Client: My target is Jacalin-related lectin 3-like from Iris pallida, possibly just one domain of it. Where does my antibody Fv sit?

Target: METSADTFIKLACVGGIDSGNVWDYFHSKIDQILIWYSSDVICCLQFLRRDLDCKTKLSPKYGGVGTSATNFEAILVGGSVLEISGSFYGNCIRTLRIVTSSGTYGPYGTAKALYTPFSFKTPIGIVGFHGFYRSDYLSAIGVYIDTGSGSKVKKESF

Starting Fv: VH: QVHLQQSGAELLRPGTSVKMSCKASGYTFAYYWMGWTKQRPGHGLEWIGDIYPGLDIINYNEKFKGKATLTADKSSSTAYMQFSSLTSEDSAIYYCARYDDEYDFAERIDYWGQGTSVTVSS VL: DIILTQDELSNPVTSGESVSISCRSSKSLVDDDEEGEFNWFLQRPGQSPQLLIYLELVRASGVSDRFSGSGSGTDFTLEISRVKAEDVGVYYCQQGKDTNITFGGGTKLEIK

Modelled complex:
Amino acid sequence: METSADTFIKLACVGGIDSGNVWDYFHSKIDQILIWYSSDVICCLQFLRRDLDCKTKLSPKYGGVGTSATNFEAILVGGSVLEISGSFYGNCIRTLRIVTSSGTYGPYGTAKALYTPFSFKTPIGIVGFHGFYRSDYLSAIGVYIDTGSGSKVKKESF
Amino acid sequence: QVHLQQSGAELLRPGTSVKMSCKASGYTFAYYWMGWTKQRPGHGLEWIGDIYPGLDIINYNEKFKGKATLTADKSSSTAYMQFSSLTSEDSAIYYCARYDDEYDFAERIDYWGQGTSVTVSS
Amino acid sequence: DIILTQDELSNPVTSGESVSISCRSSKSLVDDDEEGEFNWFLQRPGQSPQLLIYLELVRASGVSDRFSGSGSGTDFTLEISRVKAEDVGVYYCQQGKDTNITFGGGTKLEIK
């Protein structure tokens, strides 16, 4: 999404880049993050938002929730997502840890020495997500970050 | 493979209540929205509300707040809808439907039960 | 609420002909640079509704390529080519953009 203030930066994915279906979720008000996982992989992400004082809406499921997804967690954002971190190996996101305005969640999944760690961290906020998934796991994850201050390149109304 | 089996037809008197059921199979009940829709001749389809059993999140159409009560029993994979203070205008077919939220759109109302016929007679 | 208005078809349709079914929204279903959440259903006699088209133009799984959706914003059309007996039923448009999901009043397709 291109905004009129140029206040956001899309950071490149980590994990299994180009492995599976591409996904992109950019929304300024994410209320909850739903995570399915096993001891082996992060199986699926889904984002929940509320508009106005009305119907709760969900993103598509990014990944799958079949028999391999043995755990389900819902994370209350409560403001902003400040950090997404975890690990990947073999084209799969293996663990996730999420820091929001309301707290620290995870790590989900089971870390192993062979896994490559990653971290996306911002003092202002993560405002979107993107990546790749296959039918039964999350392959790659990246973020959109709010830059806040250095972004008035074009004259725009908000 | 996804299957929704709704409870049988109901013949009821005005002023009473009805609780109808929708039993799900072929998927993990807790992980998907279950919506409810009313169909009355001359009024087409009306969305009543939906429930996400895994989080106990319920949305109601404002028109049905106070009239409809949605619940779910995860242990039996069954969604319920209760209508109170029945009138002849509640005579309708009521459908449950599971949303499909994979791929490119999260609110496909794609898997429908067979419907429950409710008749309210004096 | 967003009100969806569907016109009636004036006459039964001859088998093999094409038909267009229209739906108008009281409010634009497109935010700035996003597509509207607009869908089409068919309810055949004695059956539950069946999703035909979602996101204005995407055919649901197993739906014949004789069905196509078009339009955006406030004006939407479902086109059915080479109409067959199995296409008889009531067609509903549906939106899910705002607070409540709403359906159009339905357009009945009959074959003479």

Consultant: It covers strands and loops that include a hydrophobic patch around Leu34, Trp36 and Phe72, and a lysine-rich stretch from Lys55 to Lys61. Target residues have no prefix, while H: and L: mark the antibody's heavy and light chains, each numbered sequentially. All structures and verdicts here come from computation, not from measured binding.

Client: What happens with H:Leu55 to Ile, in CDR-H2?

Consultant: It is predicted to bind far worse. Leucine rests against Leu34, Phe72 and Ala74, while isoleucine misses Ala74. The pose moves, and H:Asn59 loses its hydrogen bond to the Thr56 backbone. Branching nearer the main chain probably fits this patch poorly.

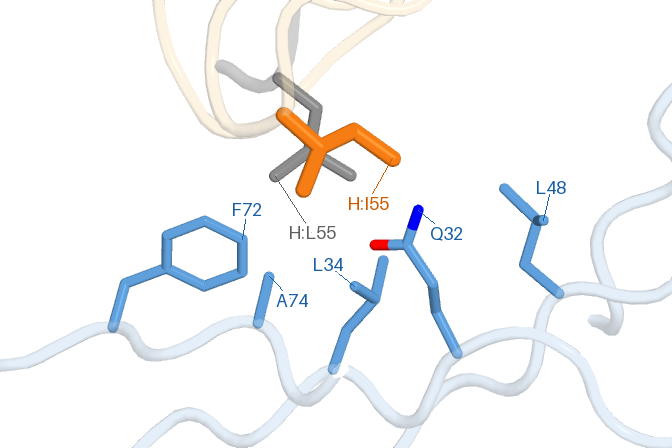
H:Leu55 to Ile, with the old side chain gray, the new one orange, and target residues including Leu34, Phe72 and Ala74 blue. Dashes in these pictures mark polar contacts in a single prediction; the text goes by what most predictions agree on, which may be fewer bonds.

Client: And H:Ile57 to Leu, in the same loop?

Consultant: That underperforms the starting design in silico. Both isomers touch Thr56, but H:Trp47 and H:Asn59 come away from Lys55, so the new shape may unsettle its neighbors.

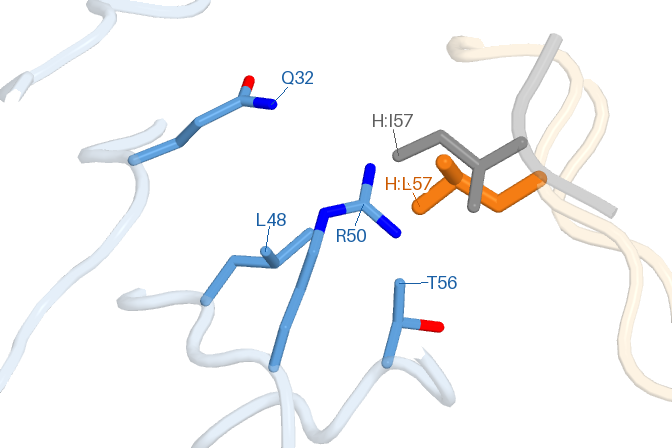
H:Ile57 to Leu, with Gln32, Leu48, Arg50 and Thr56.

Client: What about L:Asp98 to Trp, in CDR-L3?

Consultant: Predicted affinity is lower. Tryptophan leans on Lys57, which aspartate only grazes, but CDR-H3 loses packing along Ser59, Pro60 and Lys61. Accommodating the large ring seems to cost more than it brings.

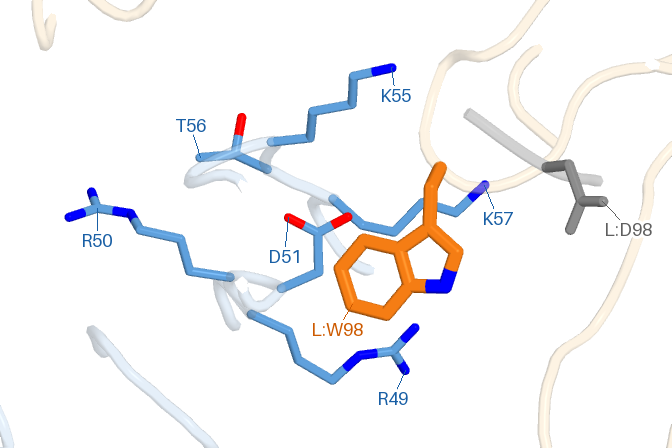
L:Asp98 to Trp near Asp51, Lys55 and Lys57, with the old binder overlaid on the new pose.

Client: How does H:Glu107 to Asp fare, in CDR-H3?

Consultant: It is expected to be a much weaker binder. Glutamate forms a salt bridge with Lys55, whereas aspartate finds no stable partner and the antibody shifts. The charge is the same, which suggests that reach matters.

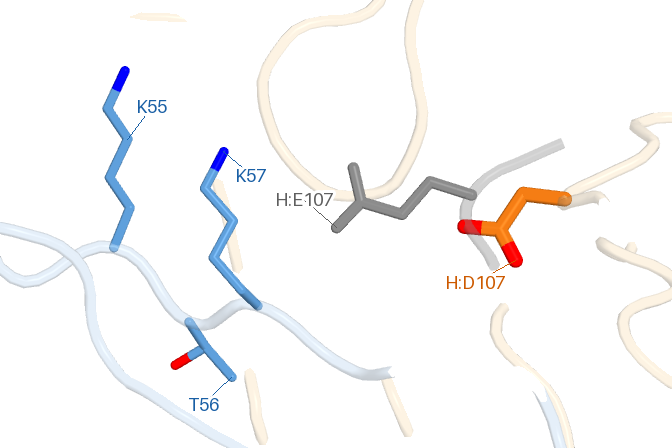
H:Glu107 to Asp, with Lys55, Thr56 and Lys57.

Client: Back in CDR-H2, what does H:Gly54 to Ala do?

Consultant: It is predicted to bind better, and becomes the current lead. Glycine hardly reaches Phe72, while alanine sits against it, and H:Tyr52 gains contact with Leu34. The added methyl plausibly fills out the hydrophobic patch, outweighing a new approach of L:Glu34 to the similarly charged Asp51.

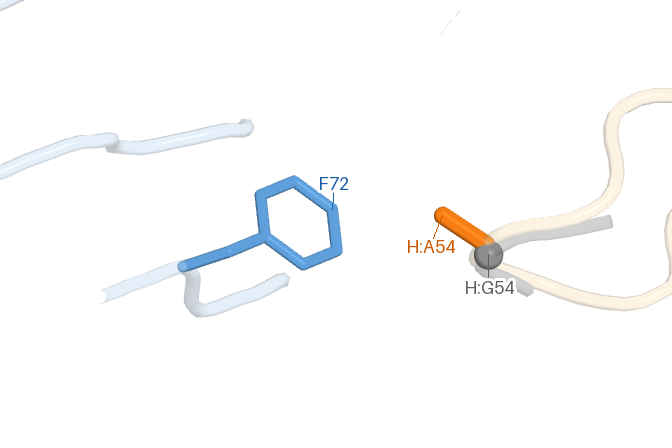
H:Gly54 to Ala, with Phe72.

Client: Carrying that forward, what about H:Glu107 to Trp?

Consultant: It underperforms the current lead in silico. There, glutamate pairs with Lys55 and hydrogen-bonds to the Leu58 backbone. Tryptophan makes no lasting contact and the pose changes, so bulk appears unable to replace those polar links.

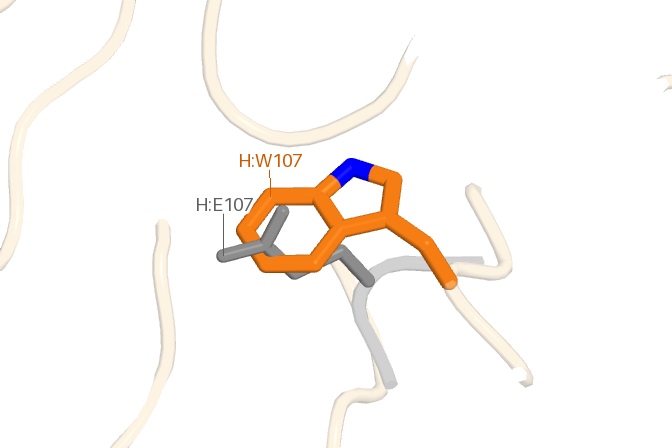
H:Glu107 to Trp, with the old binder overlaid on the new pose.

Client: And H:Asp101 to Arg, also in CDR-H3?

Consultant: Predicted affinity is far lower. Aspartate hydrogen-bonds to Gln46 and holds Lys61 through packing, a salt bridge and a backbone-to-backbone hydrogen bond. Arginine keeps none of this, and the antibody moves. A long, positive side chain is presumably unwelcome beside that lysine.

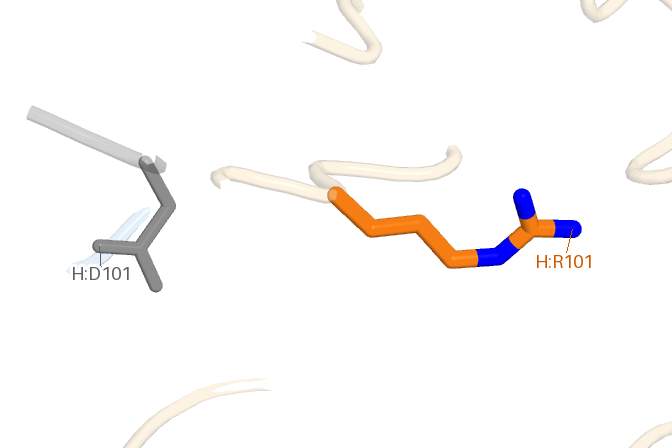
H:Asp101 to Arg, with the old binder superimposed on the new pose.

Client: What comes of H:Asn59 to Ser, in CDR-H2?

Consultant: A weaker binder is expected. Asparagine lies against Lys55 and bonds to the Thr56 backbone. Serine, probably too short, holds neither, and the pose shifts.

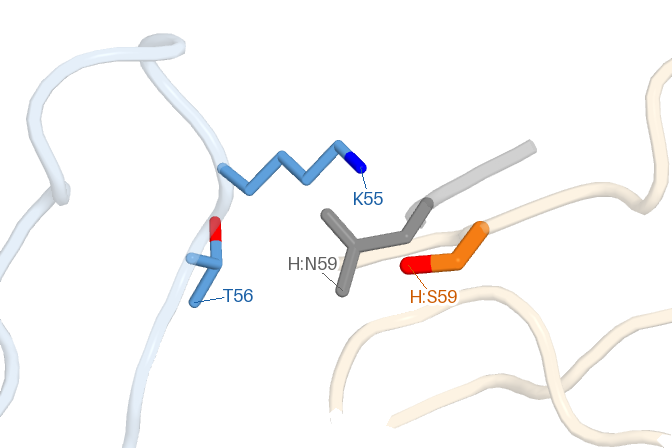
H:Asn59 to Ser, with Lys55 and Thr56.

Client: How about H:Glu107 to Ile?

Consultant: It is predicted to bind worse. Glutamate's salt bridge and hydrogen bond give way to a faint touch on Leu58. In the altered pose L:Asn100 bonds to Lys55, but that apparently cannot make up for the missing acid.

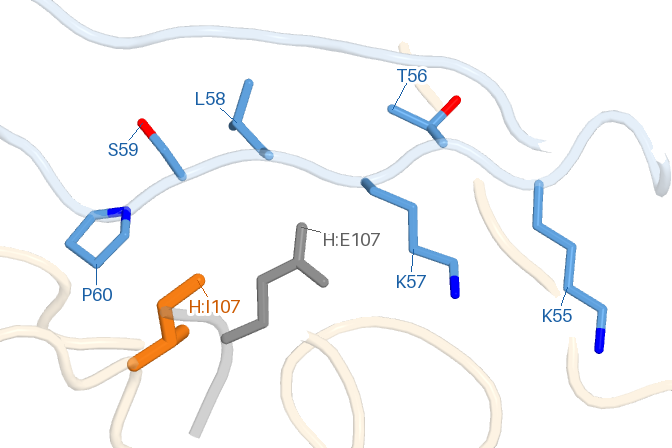
H:Glu107 to Ile, with the target stretch from Lys55 to Pro60.

Client: What does H:Asp104 to Pro do, in CDR-H3?

Consultant: This step outperforms the current lead in silico and is kept alongside H:Ala54. Aspartate has no regular contact, and proline only brushes Pro60, but neighboring H:Tyr103 now settles against Trp23, Pro60 and Tyr62. The close approach of L:Glu34 to Asp51 also disappears. Proline restricts the backbone, so it may hold the loop in a shape that presents the tyrosine.

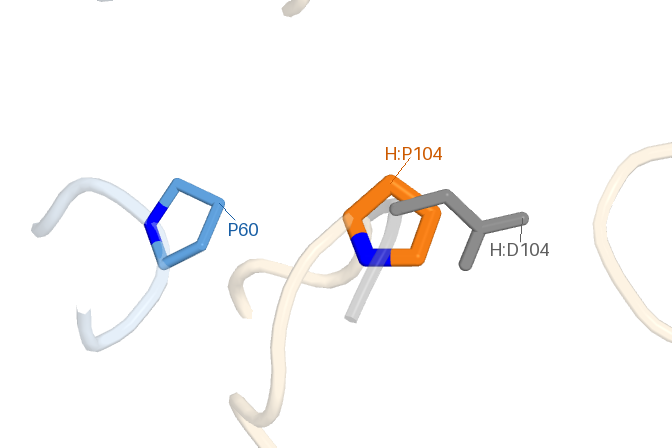
H:Asp104 to Pro, with Pro60.

Client: With both substitutions in place, what about H:Tyr52 to Asn, in CDR-H2?

Consultant: That is expected to be a far weaker binder. The ring spans Leu34 and Leu58, while asparagine scarcely reaches Leu58. The pose moves, separating H:Leu55 from Phe72 and H:Ile57 from Thr56. A small amide seems poor cover for these leucines.

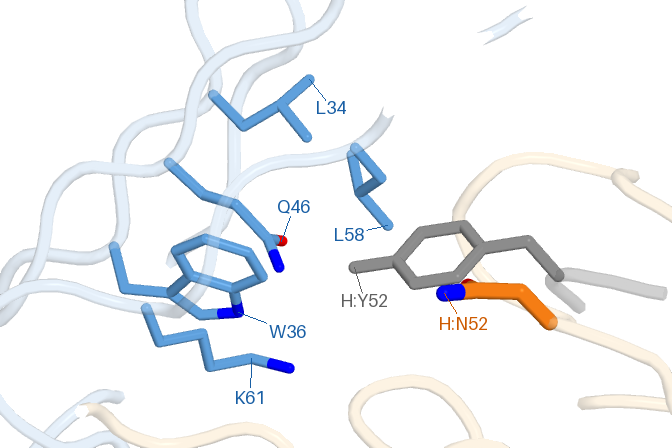
H:Tyr52 to Asn, with Leu34, Trp36, Gln46, Leu58 and Lys61.

Client: And next door, H:Pro53 to Ala?

Consultant: Predicted affinity is about the same, so the current lead stays. Neither residue engages the target consistently. Lys57 gains a hydrogen bond to the L:Lys97 backbone but loses its salt bridge to H:Glu107, its partner in the current lead.

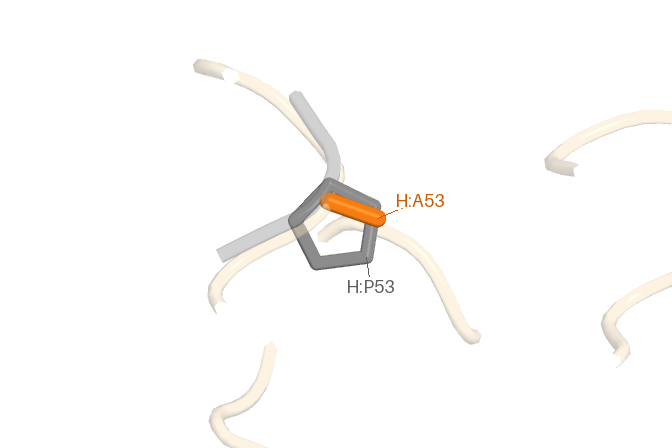
H:Pro53 to Ala in close-up.

Client: What happens with H:Thr28 to Asn, in CDR-H1?

Consultant: It performs about equally in silico and is not carried forward. Threonine skims Val65, whereas asparagine hydrogen-bonds to the Gly66 backbone. The bond from the L:Gly96 backbone to Lys57 is lost, perhaps cancelling the gain.

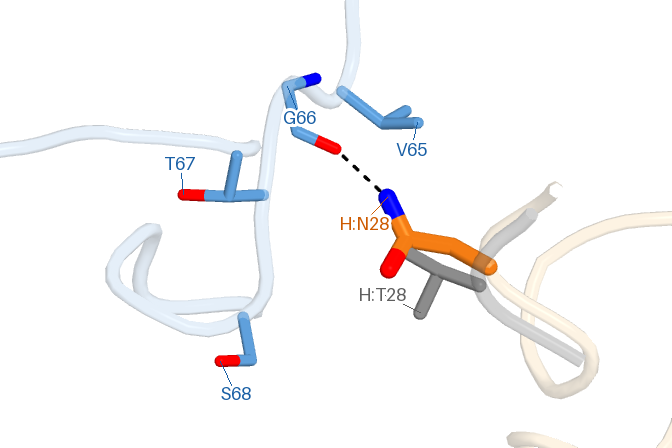
H:Thr28 to Asn, with Val65, Gly66, Thr67 and Ser68.

Client: How does H:Leu55 to Ile fare on the current lead?

Consultant: It is predicted to bind worse. Isoleucine again keeps Leu34 and Phe72 but gives up Ala74, and H:Tyr52 leaves Leu34. New polar contacts elsewhere do not rescue it, which supports a preference for leucine's shape in both backgrounds.

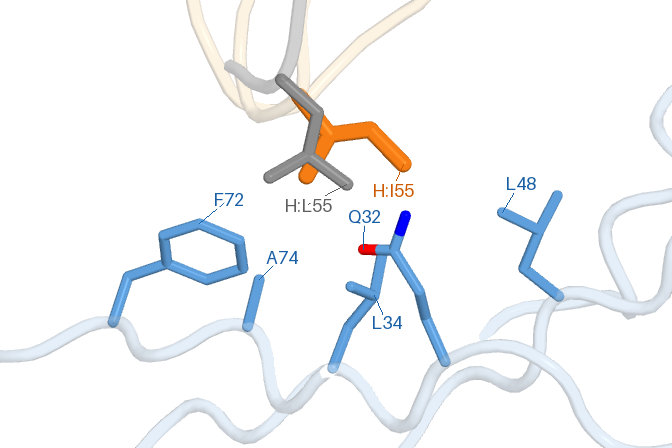
H:Leu55 to Ile, with Gln32, Leu34, Leu48, Phe72 and Ala74.

Client: What about L:Asn100 to Asp, in CDR-L3?

Consultant: Predicted affinity is lower. A marginal contact with Lys55 becomes a salt bridge, yet H:Trp47 and H:Asn59 lose their hold on that lysine, and H:Tyr52 loses Leu34. The new charge may draw Lys55 out of a more useful position.

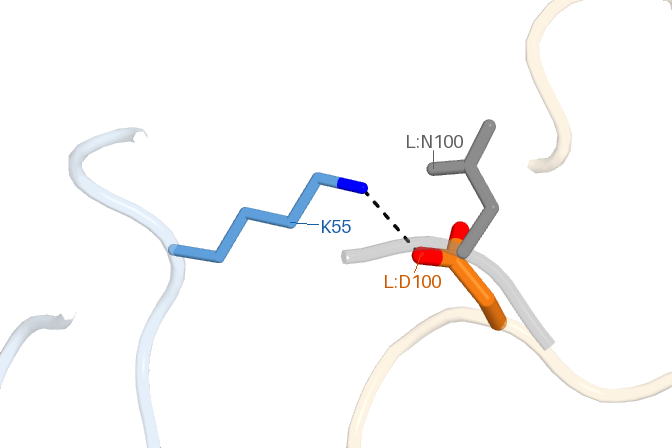
L:Asn100 to Asp, with Lys55.

Client: And H:Ala106 to Asn, in CDR-H3?

Consultant: The substitution underperforms in silico. Alanine sits lightly by Leu58, Ser59 and Pro60, while asparagine presses on Pro60. The same Lys55 and Leu34 contacts vanish as in the previous step, so there may be little room for a larger side chain.

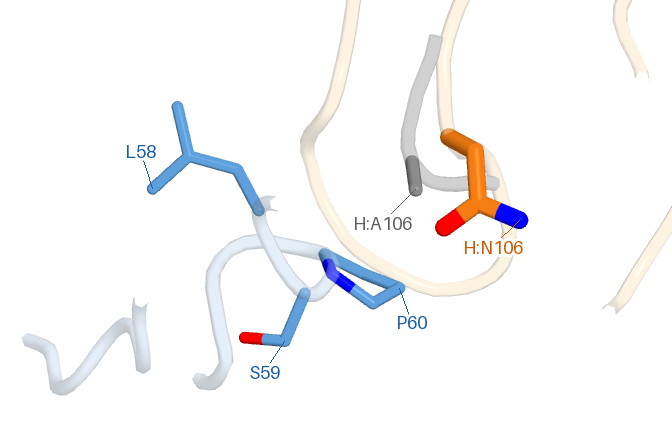
H:Ala106 to Asn, with Leu58, Ser59 and Pro60.

Client: What does H:Asn59 to Leu do?

Consultant: It is predicted to bind much worse. Leucine is similar in size, but its side chain cannot hydrogen-bond, and it only grazes Thr56. Packing on Lys55 goes, the pose shifts, and H:Glu107 parts from Lys57. Together with serine, this suggests a need for both reach and polarity.

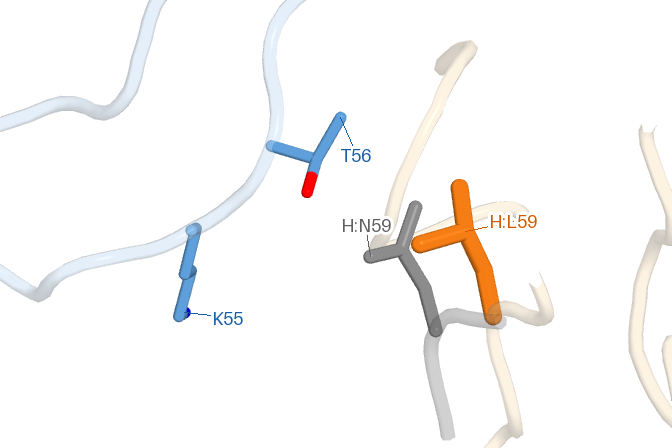
H:Asn59 to Leu, with Lys55 and Thr56.

Client: Which design comes out best overall?

Consultant: The one combining H:Gly54 to Ala with H:Asp104 to Pro. It is predicted to bind better than the start, and its interface is modelled with confidence.

Final Fv: VH: QVHLQQSGAELLRPGTSVKMSCKASGYTFAYYWMGWTKQRPGHGLEWIGDIYPALDIINYNEKFKGKATLTADKSSSTAYMQFSSLTSEDSAIYYCARYDDEYPFAERIDYWGQGTSVTVSS VL: DIILTQDELSNPVTSGESVSISCRSSKSLVDDDEEGEFNWFLQRPGQSPQLLIYLELVRASGVSDRFSGSGSGTDFTLEISRVKAEDVGVYYCQQGKDTNITFGGGTKLEIK

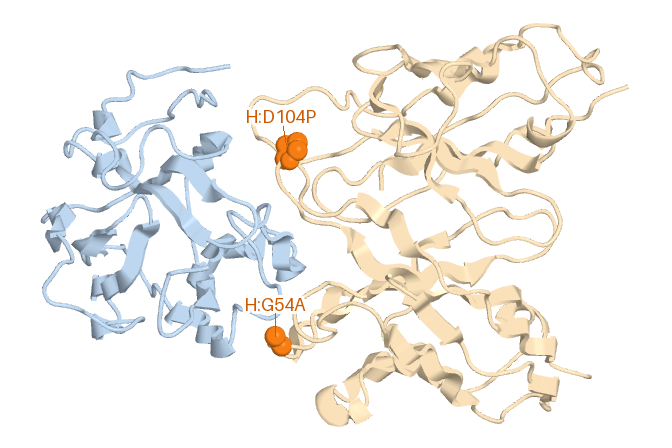
The whole final complex, with the target pale blue, the binder pale orange, and side chains that differ from the start as orange spheres.

Client: So what does this target want from a binder?

Consultant: The predictions favor closely fitted nonpolar cover for Leu34, Leu58, Phe72 and Ala74: an aromatic ring at H:Tyr52, a methyl at H:Ala54 and leucine's particular shape at H:Leu55. They also favor H:Pro104, apparently for placing H:Tyr103 against Trp23, Pro60, Tyr62 and Tyr133. H:Tyr31 covers Trp36, Val65 and Phe72, though neither it nor H:Tyr103 is tested by substitution.

Along the lysine-rich stretch, they favor an acid at H:Asp101 for Lys61, the longer acid at H:Glu107 for Lys55 or Lys57, and an amide at H:Asn59 for the Thr56 backbone. They argue against replacing those side chains, swapping isomers at H:Leu55 or H:Ile57, and adding bulk at H:Ala106 or L:Asp98. Even a new salt bridge can come with lower predicted affinity when the existing packing around Lys55 and Leu34 is lost.